# Reading an antibody interface with a heme-binding protein

The target is a heme-binding protein from Pseudomonadota: MSKMKQKLFAGFFAAGSMVVAFSAGAQVSTSGYVLPMNLALQGALEAVQTCAAKGYDVTATVVDVAGTPQVVLRGDHATIHTKDTAYRKAYTIVTMGPIFHLDVTSQFLDTLAKYPPLAAQGLAATPNVLALPGGAAIKVHDEIVAGIGVGGSPGGDKDEACAKAGVAKIQAGLPH

The starting binder is an antibody Fv: VH: QVQLQESGPGLVKPSQTLSLTCSFSGFSLSNDYYRLGWIRQPSGKGLEWLAYIEDSDDTYYNPSLKSRLTISKDTSKNQVSLKITSVTAADTAVYFCARGTSPYFAYWGQGTLVTVSS VL: DIQMTQSTSSLSASVGDRVTITCRASQRVGIFVAWYQQKPGKAVKLLIYYASTLQSGVPSRFSGSGSGTDYTLTISSLQQEDFATYFCQQYYYDIVTFGQGTKLEIK

Predicted structure:
């Protein structure tokens, strides 16, 4: 009882972490598939290299269905803010994606446009959510099993193209 | 699996506009990442890149030909088109469409011959 | 514009030979080089991308190298089906350019 109270008391943000830890099971895919690290690495690397061929210095992050980072690749010269933006785009696709049936985070912007402004602001202000293009879902049998996020290009649409390139690279290695 | 098919007029008169269409199967323009390009090859000569278009609708053109080229896509028809204005005999070539996830092209069509002649 | 130069337009070799085809960029293009094979009546085939990464389904006798301005495609033991024309391509930034091609012929 005291250990649980200490964890809950340990912080307002730790309560968010406790919710994330508890809700990891609520967001777990029904397939039970866990993306292998080698595929996550290949996807993240392709995303970084696709952007680098365009002259864009980016970070790519792959997260599991709980939003836990699995791979973080900071491309050469990518700026420090991309650590956070790449992660939050990946987190957004694995959390909001199952709810709103998203393939990419640009579609989340379309979803928010249908809500009253106050409700849209509230949803977009959810911790670790970032309502920007640049995240893409990794799917098995139409179920989101992981997410990739990219940050650092001169526009979220360009980040998202690189995220999608990462997904496309590994698609043949997924079940089905 | 992934298949690309060029369609073109075969014969075009000088000064007219050449229109080419590439049709795709084995992937979807609506849910997959892609870069779709056009490359040509005059008889007995090398490959010359013309243009590519991305799933974001960003377009890129060969600088020496940019003023004459327009690339576009129709997602509902799963097609990409190229127009070349003011054609001359120098535009006689086999025209290829190609697909990649980056500007390197993993899948190519068989090509379609276009002859510019009076 | 970045130019890609294949100084050898044709090359004669025998089955079993080790063959090297070269390509030079007019400026540094890093690893953003691809190699293609073209045979008459066949679709163009991607062999190598990122200068040295082998495309899926391409035989392991093909290899690529280079990271600055000088790039090579190597066939370690030439097979009958490898007689074709080979093109290098740079894709650094937004502009794509091909080399002139090197035709590999039976000696």
């Amino acid at each position: 009882m005291s250990k649980m109270k200490q964890k809950l008391f340990a912080g307002f943000f730790a309560a968010g972490s406790m919710v994330v830890a508890f809700s990891a099971g609520a967001q777990v895919s029904t397939s039970g598939y866990v993306l292998p690290m080698n595929l996550a690495l290949q996807g993240a690397l392709e995303a970084v290299q696709t952007c680098a061929a365009k002259g864009y210095d980016v970070t790519a992050t792959v997260v599991d269905v709980a939003g836990t980072p699995q791979v973080v690749l900071r491309g050469d010269h990518a700026t420090i803010h991309t650590k956070d933006t790449a992660y939050r785009k990946a987190y957004t696709i694995v959390t909001m994606g199952p709810i709103f049936h998203l393939d990419v985070t640009s579609q989340f912007l379309d979803t928010l446009a249908k809500y009253p402004p106050l409700a849209a602001q509230g949803l977009a202000a959810t911790p670790n959510v970032l309502a920007l293009p640049g995240g893409a879902a990794i799917k098995v049998h139409d179920e989101i099993v992981a997410g990739i996020g990219v940050g650092g290009s001169p526009g979220g649409d360009k980040d998202e193209a690189c995220a999608k390139a990462g997904v496309a690279k590994i698609q043949a290695g997924l079940p089905h | 699996q992934v298949q690309l098919q060029e369609s073109g007029p075969g014969l075009v008169k000088p000064s007219q506009t050449l229109s080419l269409t590439c049709s795709f199967s084995g992937f979807s323009l609506s849910n997959d990442y892609y870069r779709l390009g056009w490359i040509r090859q005059p008889s007995g000569k090398g490959l010359e890149w013309l243009a590519y278009i991305e799933d974001s609708d960003d377009t890129y053109y060969n600088p020496s030909l940019k003023s004459r080229l327009t690339i576009s896509k129709d997602t509902s028809k799963n097609q990409v088109s190229l127009k070349i204005t003011s054609v001359t005999a120098a535009d006689t070539a086999v025209y290829f469409c190609a697909r990649g996830t980056s500007p390197y092209f993993a899948y190519w069509g068989q090509g379609t011959l276009v002859t510019v002649s009076s | 514009d970045i130019q890609m130069t294949q100084s050898t337009s044709s090359l004669s070799a025998s089955v079993g030979d080790r063959v090297t085809i070269t390509c030079r960029a007019s400026q540094r293009v890093g690893i953003f080089v691809a190699w293609y094979q073209q045979k008459p009546g066949k679709a163009v085939k991607l062999l190598i991308y990122y200068a040295s990464t082998l495309q899926s389904g391409v035989p392991s006798r093909f290899s690529g190298s280079g990271s600055g301005t000088d790039y090579t495609l190597t066939i370690s033991s030439l097979q009958q089906e490898d007689f074709a024309t080979y093109f290098c391509q740079q894709y650094y930034y937004d502009i794509v350019t091909f080399g002139q091609g090197t035709k590999l012929e039976i000696k």

The site spans two helical stretches of the target, E46 to K54 and A161 to K169, along with loop residues G55, Y56, D103 and V104. It mixes small alanines with charged and polar side chains.

Binder residues are marked VH or VL and numbered sequentially along each chain; unmarked residues are the target's. Every structure and effect described here is computed, not measured. Each variant is compared with the working design, the best so far.

## CDR-H2 and CDR-L3 beside the lysines

The first variant carries D to E at VH position 55 and Y to K at VL position 93, and is predicted to bind far better than the start. The longer acid keeps the salt bridge with K164. VL K93 gives up the tyrosine's packing against K54 and G55 but retains the hydrogen bond to A53, which joins backbone to backbone. VH Y52 also loses its hydrogen bond to K54. These contacts do not explain the gain. Both replacements enter the working design.

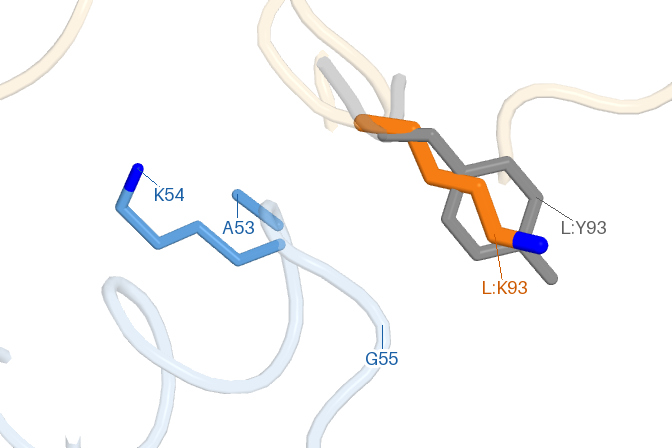
Y to K at VL position 93 beside A53, K54 and G55, with the old side chain gray, the new one orange and target residues blue. The close-ups each come from a single predicted structure, whose polar contacts are dashed; the text goes by what most predictions agree on, which may be fewer bonds.

With D to F at VL position 94, predicted binding falls below that of the working design. A salt bridge with K54 gives way to nonpolar contact with the same lysine, apparently a poor trade in these surroundings. VL D94 stays.

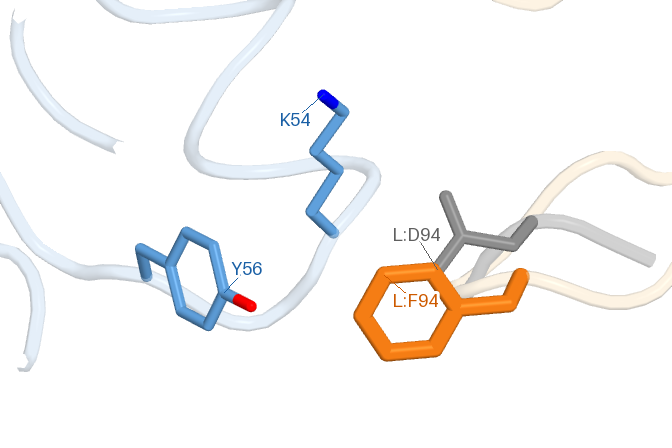
D to F at VL position 94, with K54 and Y56.

## CDR-H3 across the two helices

With T to S at VH position 101 and Y to R at VH position 104, modelled recognition of the target is better. The serine rests against A168, as the threonine does. The arginine turns a hydrogen bond with E46 into a salt bridge, a plausible benefit despite the like charge of nearby K169, though neither replacement is tested alone.

Elsewhere, VH Y33 moves from A165 to V167, VH Y34 meets A168 and VL F32 reaches Q49, while VH E54 and VH Y60 lose their bonds to K54. Both replacements carry forward.

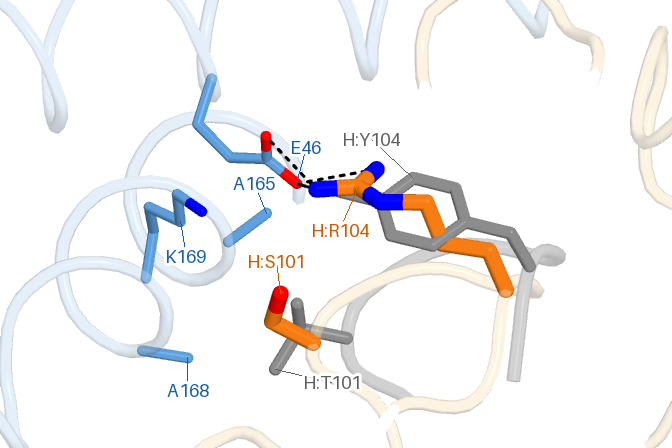
T to S at VH position 101 and Y to R at VH position 104, with E46, A168 and K169.

## The CDR1 loops and their neighbors

Next the binder carries Y to L at VH position 34 and K to Y at VL position 93, and is expected to bind far worse. The leucine has no lasting contact to replace the ring's packing on A168. VL Y93 only grazes K54 and lacks the backbone hydrogen bond to A53. The whole antibody sits differently, so the loss is hard to assign to either position. Neither replacement is kept.

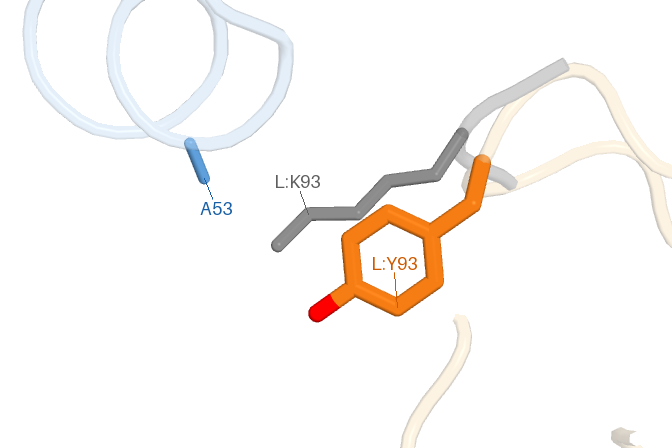
K to Y at VL position 93 near A53, with the old binder laid onto the new pose.

For E to D at VH position 55 with F to S at VL position 32, computed binding trails the working design by a wide margin. The shorter acid still pairs with K164. VL F32, however, covers Q49, A52 and A53, whereas serine reaches only A53. A small polar group is probably a poor cover for this alanine patch. The pair is set aside.

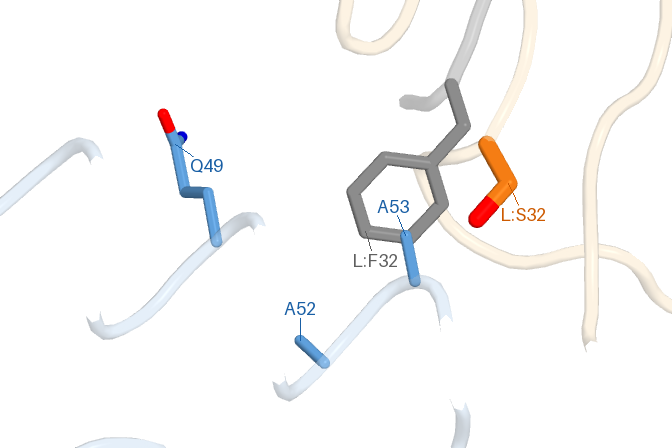
F to S at VL position 32, with Q49, A52 and A53.

With F to I at VL position 32 and Y to H at VL position 50, predicted recognition is much poorer. In the working design both rings lie against Q49, VL F32 covers the alanines, and VL Y50 hydrogen-bonds to E46. The variant cannot be placed reliably on the target, so its contacts are unknown. Both original rings stay.

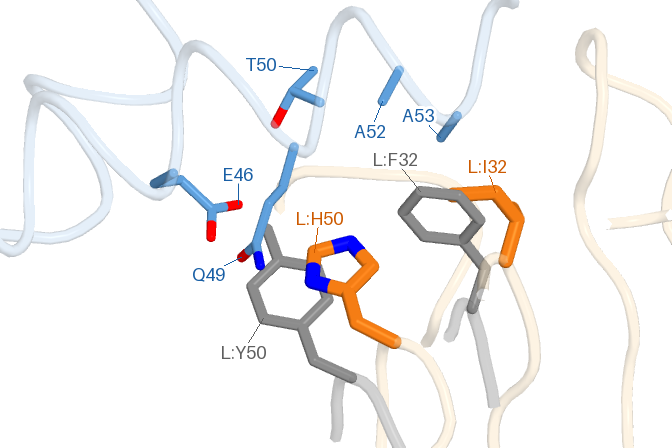
F to I at VL position 32 and Y to H at VL position 50, with E46, Q49, A52 and A53.

## CDR-H2 at K164

Here the binder carries only E to D at VH position 55, and is predicted to outperform the working design. Either acid bridges to K164, but with aspartate, neighboring VH E54 regains its salt bridge with K54. VH Y33 exchanges V167 for A165 and A168, while VH Y34 and VH S101 leave A168. The shorter side chain may help the loop engage both lysines, and it is kept.

This result points to VL S32 as the cause of the loss when the two are paired. It also suggests, less directly, that the first variant owes its gain to VL K93.

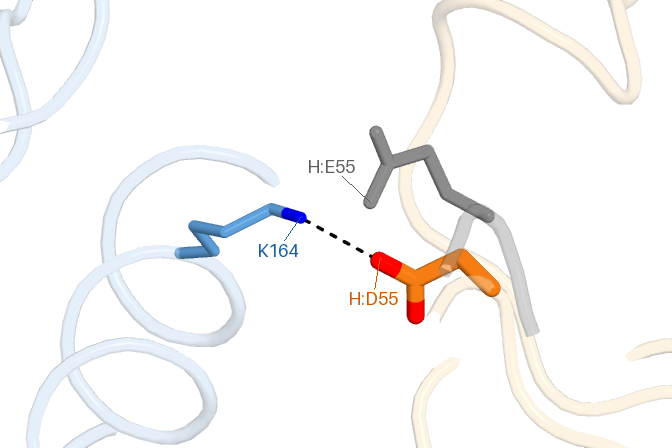
E to D at VH position 55, with K164.

## The surface from T50 to Y56

When D to F at VL position 94 is made in this background, modelled binding drops far below that of the working design. The ring lies against K54 and Y56, and VH D58 gains a salt bridge with K158. That seems insufficient to repay the lost bridge to K54 and the lost packing of VL Y92 on A53. The working design is unchanged.

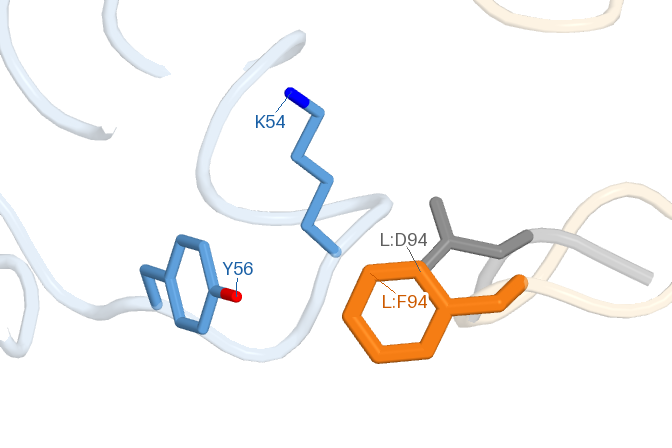
D to F at VL position 94, beside K54 and Y56.

With S to V at VH position 102 and Y to M at VL position 91, computed recognition is poorer. The valine settles against T50 and A53, where serine makes no consistent contact, and either residue at VL position 91 merely brushes A53. The contacts give no clear reason for the decline. The pair is not adopted.

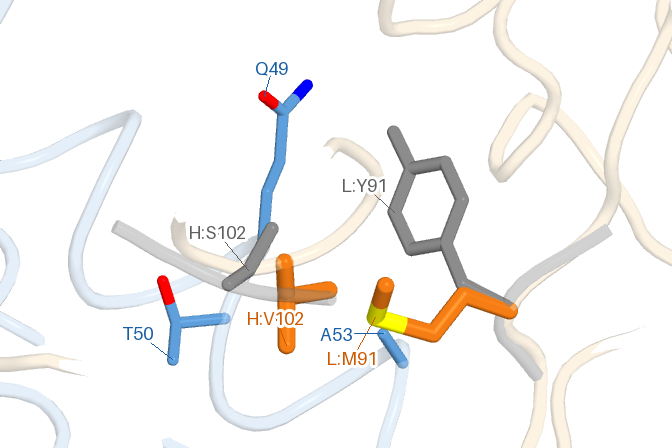
S to V at VH position 102 and Y to M at VL position 91, with Q49, T50 and A53.

A binder carrying R to I at VH position 35 and S to V at VH position 102 is predicted to roughly match the working design. Isoleucine removes a positive charge from the edge of K54 and makes no stable contact itself, while the valine skims E46, T50, A53 and K54. VL Y91 takes over from VL Y92 against A53, VL K93 loses its backbone hydrogen bond, and VH Y33 leaves A168. Gains and losses may cancel, and the working design stands.

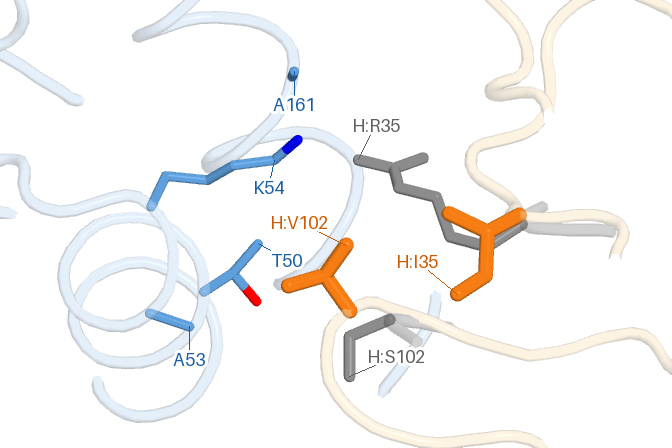
R to I at VH position 35 and S to V at VH position 102, with T50, A53, K54 and A161.

Another variant combines R to I at VH position 35, S to V at VH position 102, Y to M at VL position 91 and D to F at VL position 94. Its predicted binding surpasses that of the working design. VH V102 now makes a backbone hydrogen bond to T50 and leans on K54, while VL F94 trades the salt bridge for packing against K54 and Y56. VH I35 and VL M91 have little or no target contact. Around them, VH P103 meets A53, VL Y50 bonds to the backbone of T50, and VH Y33 shifts from A165 and A168 to V167.

All four carry forward, although none of the subsets tried helps. One possible reading is that losing the negative VL D94 becomes acceptable when the positive VH R35 also goes and nonpolar groups surround the hydrocarbon stem of K54.

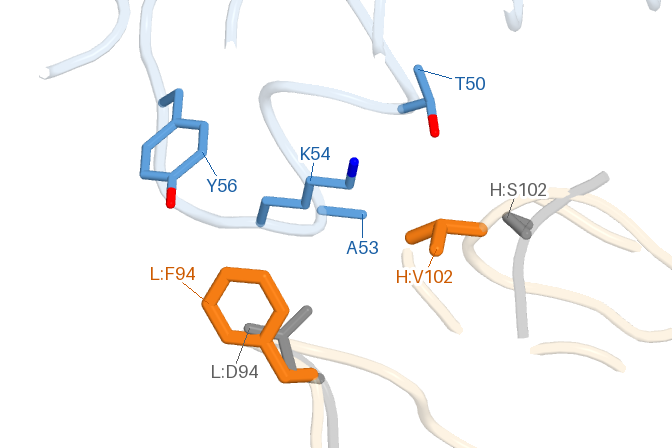
S to V at VH position 102 and D to F at VL position 94, with T50, A53, K54 and Y56.

## Around the VH and VL loops

With D to S at position 32, T to K at position 59, V to I at position 102 and A to D at position 106, all in VH, modelled recognition is weaker. VH I102 preserves the valine's contacts with T50 and K54, and the other positions have no persistent target contact before or after. The contacts leave the loss unexplained, and the set is dropped.

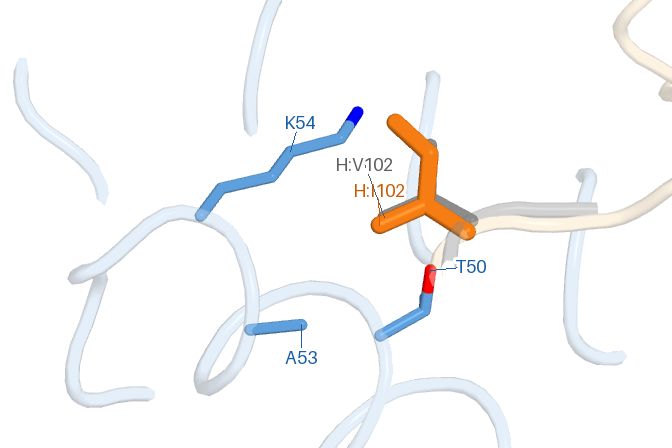
V to I at VH position 102, with T50, A53 and K54.

Now VL carries I to N at position 31, M to V at position 91, Y to I at position 92 and F to E at position 94, and the binder is expected to bind far worse. The first two positions touch the target lightly at most. VL I92 loses the tyrosine's packing on A53, and VL E94 only brushes K54 and Y56, forming no salt bridge despite its charge. Both hydrogen bonds to T50 disappear. Removing two rings plausibly loosens this patch, and none of the four is kept.

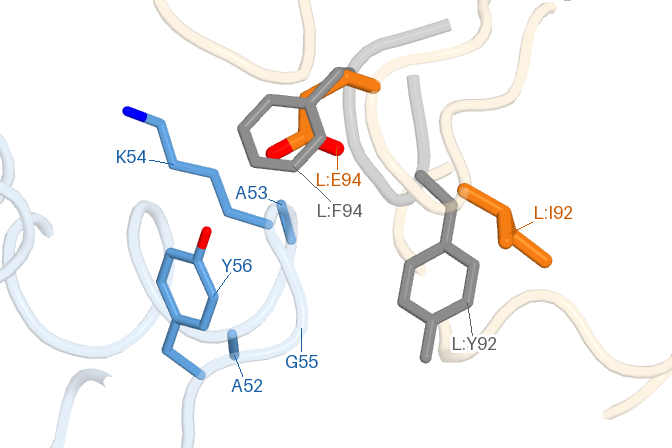
Y to I at VL position 92 and F to E at VL position 94, with A52 through Y56.

For Y to F at VH position 33 with E to F at VH position 54, computed binding falls far short of the working design. VH Y33 lies against K164 and V167, and VH E54 pairs with K54. The replacements remove a hydroxyl and a charge, either of which could matter, but the variant's placement is too uncertain to interpret. Both are discarded.

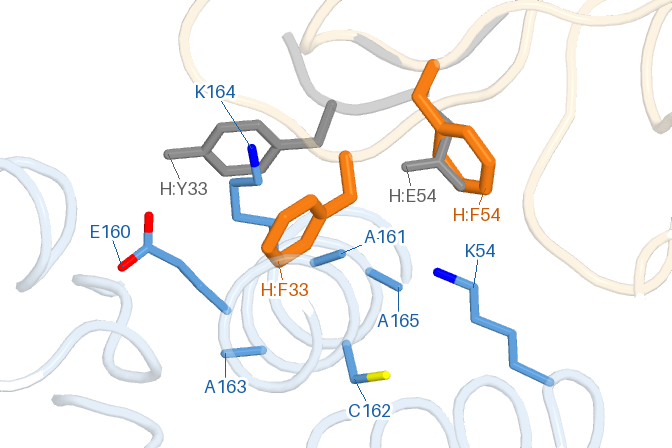
Y to F at VH position 33 and E to F at VH position 54, laid onto the earlier design's pose, with K54 and E160 through A165.

With S to H at VH position 101, R to K at VH position 104, Y to S at VL position 50 and F to I at VL position 94, predicted recognition is much poorer. VH K104 fails to reproduce the arginine's salt bridge with E46, and VL S50 loses the tyrosine's hold on E46, Q49 and T50. VH H101 and VL I94 make only glancing contacts. The antibody shifts, and VH V102 loses its grip on T50 and K54. Losing both partners of E46 probably contributes. The working design is retained.

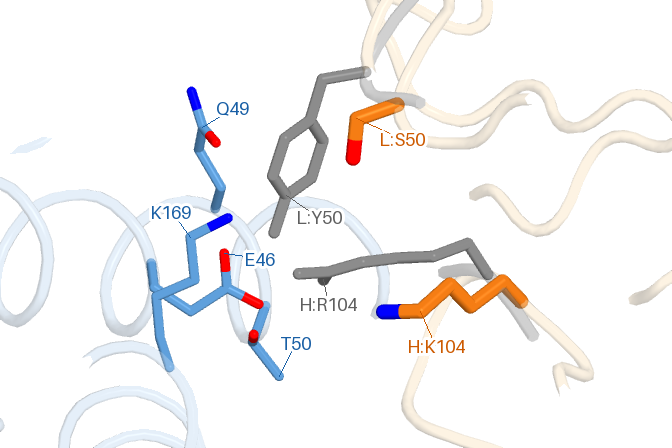
Y to S at VL position 50 and R to K at VH position 104, with E46, Q49, T50 and K169.

## The whole interface

The best design overall, predicted to bind far better than the start, carries VH I35, S101, V102 and R104 with VL M91, K93 and F94.

Its sequence is: VH: QVQLQESGPGLVKPSQTLSLTCSFSGFSLSNDYYILGWIRQPSGKGLEWLAYIEDSDDTYYNPSLKSRLTISKDTSKNQVSLKITSVTAADTAVYFCARGSVPRFAYWGQGTLVTVSS VL: DIQMTQSTSSLSASVGDRVTITCRASQRVGIFVAWYQQKPGKAVKLLIYYASTLQSGVPSRFSGSGSGTDYTLTISSLQQEDFATYFCQQMYKFIVTFGQGTKLEIK

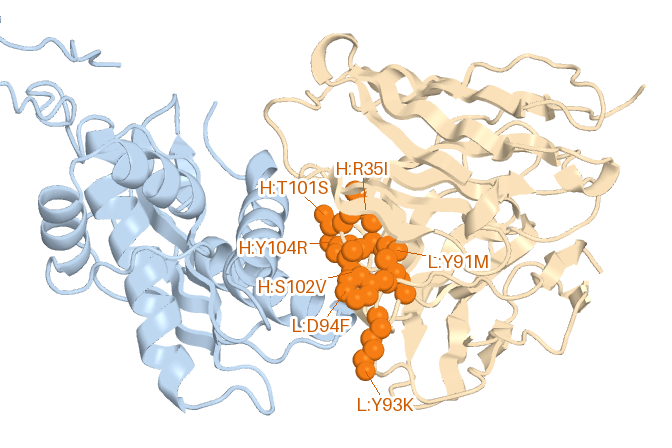
The final complex, with the target pale blue, the binder pale orange and side chains that differ from the start as orange spheres.

The predictions favor complementary charges at three points: VH E54 facing K54, the short acid VH D55 facing K164, and VH R104 facing E46. They also favor aromatic cover, with VL F32 and VL Y92 on the A52–A53 patch and VH Y33 on K164 and V167. Tyrosines supply hydrogen bonds, VL Y50 to E46 and T50 and VL Y49 to K169, while VH V102 and VL K93 add backbone bonds to T50 and A53 respectively.

The predictions argue against a small polar residue at VL position 32, and against combinations that strip away contacting rings or the partners of E46. At VL position 94, they disfavor exchanging aspartate for phenylalanine on its own, and favor the ring in the company of VH I35, VH V102 and VL M91.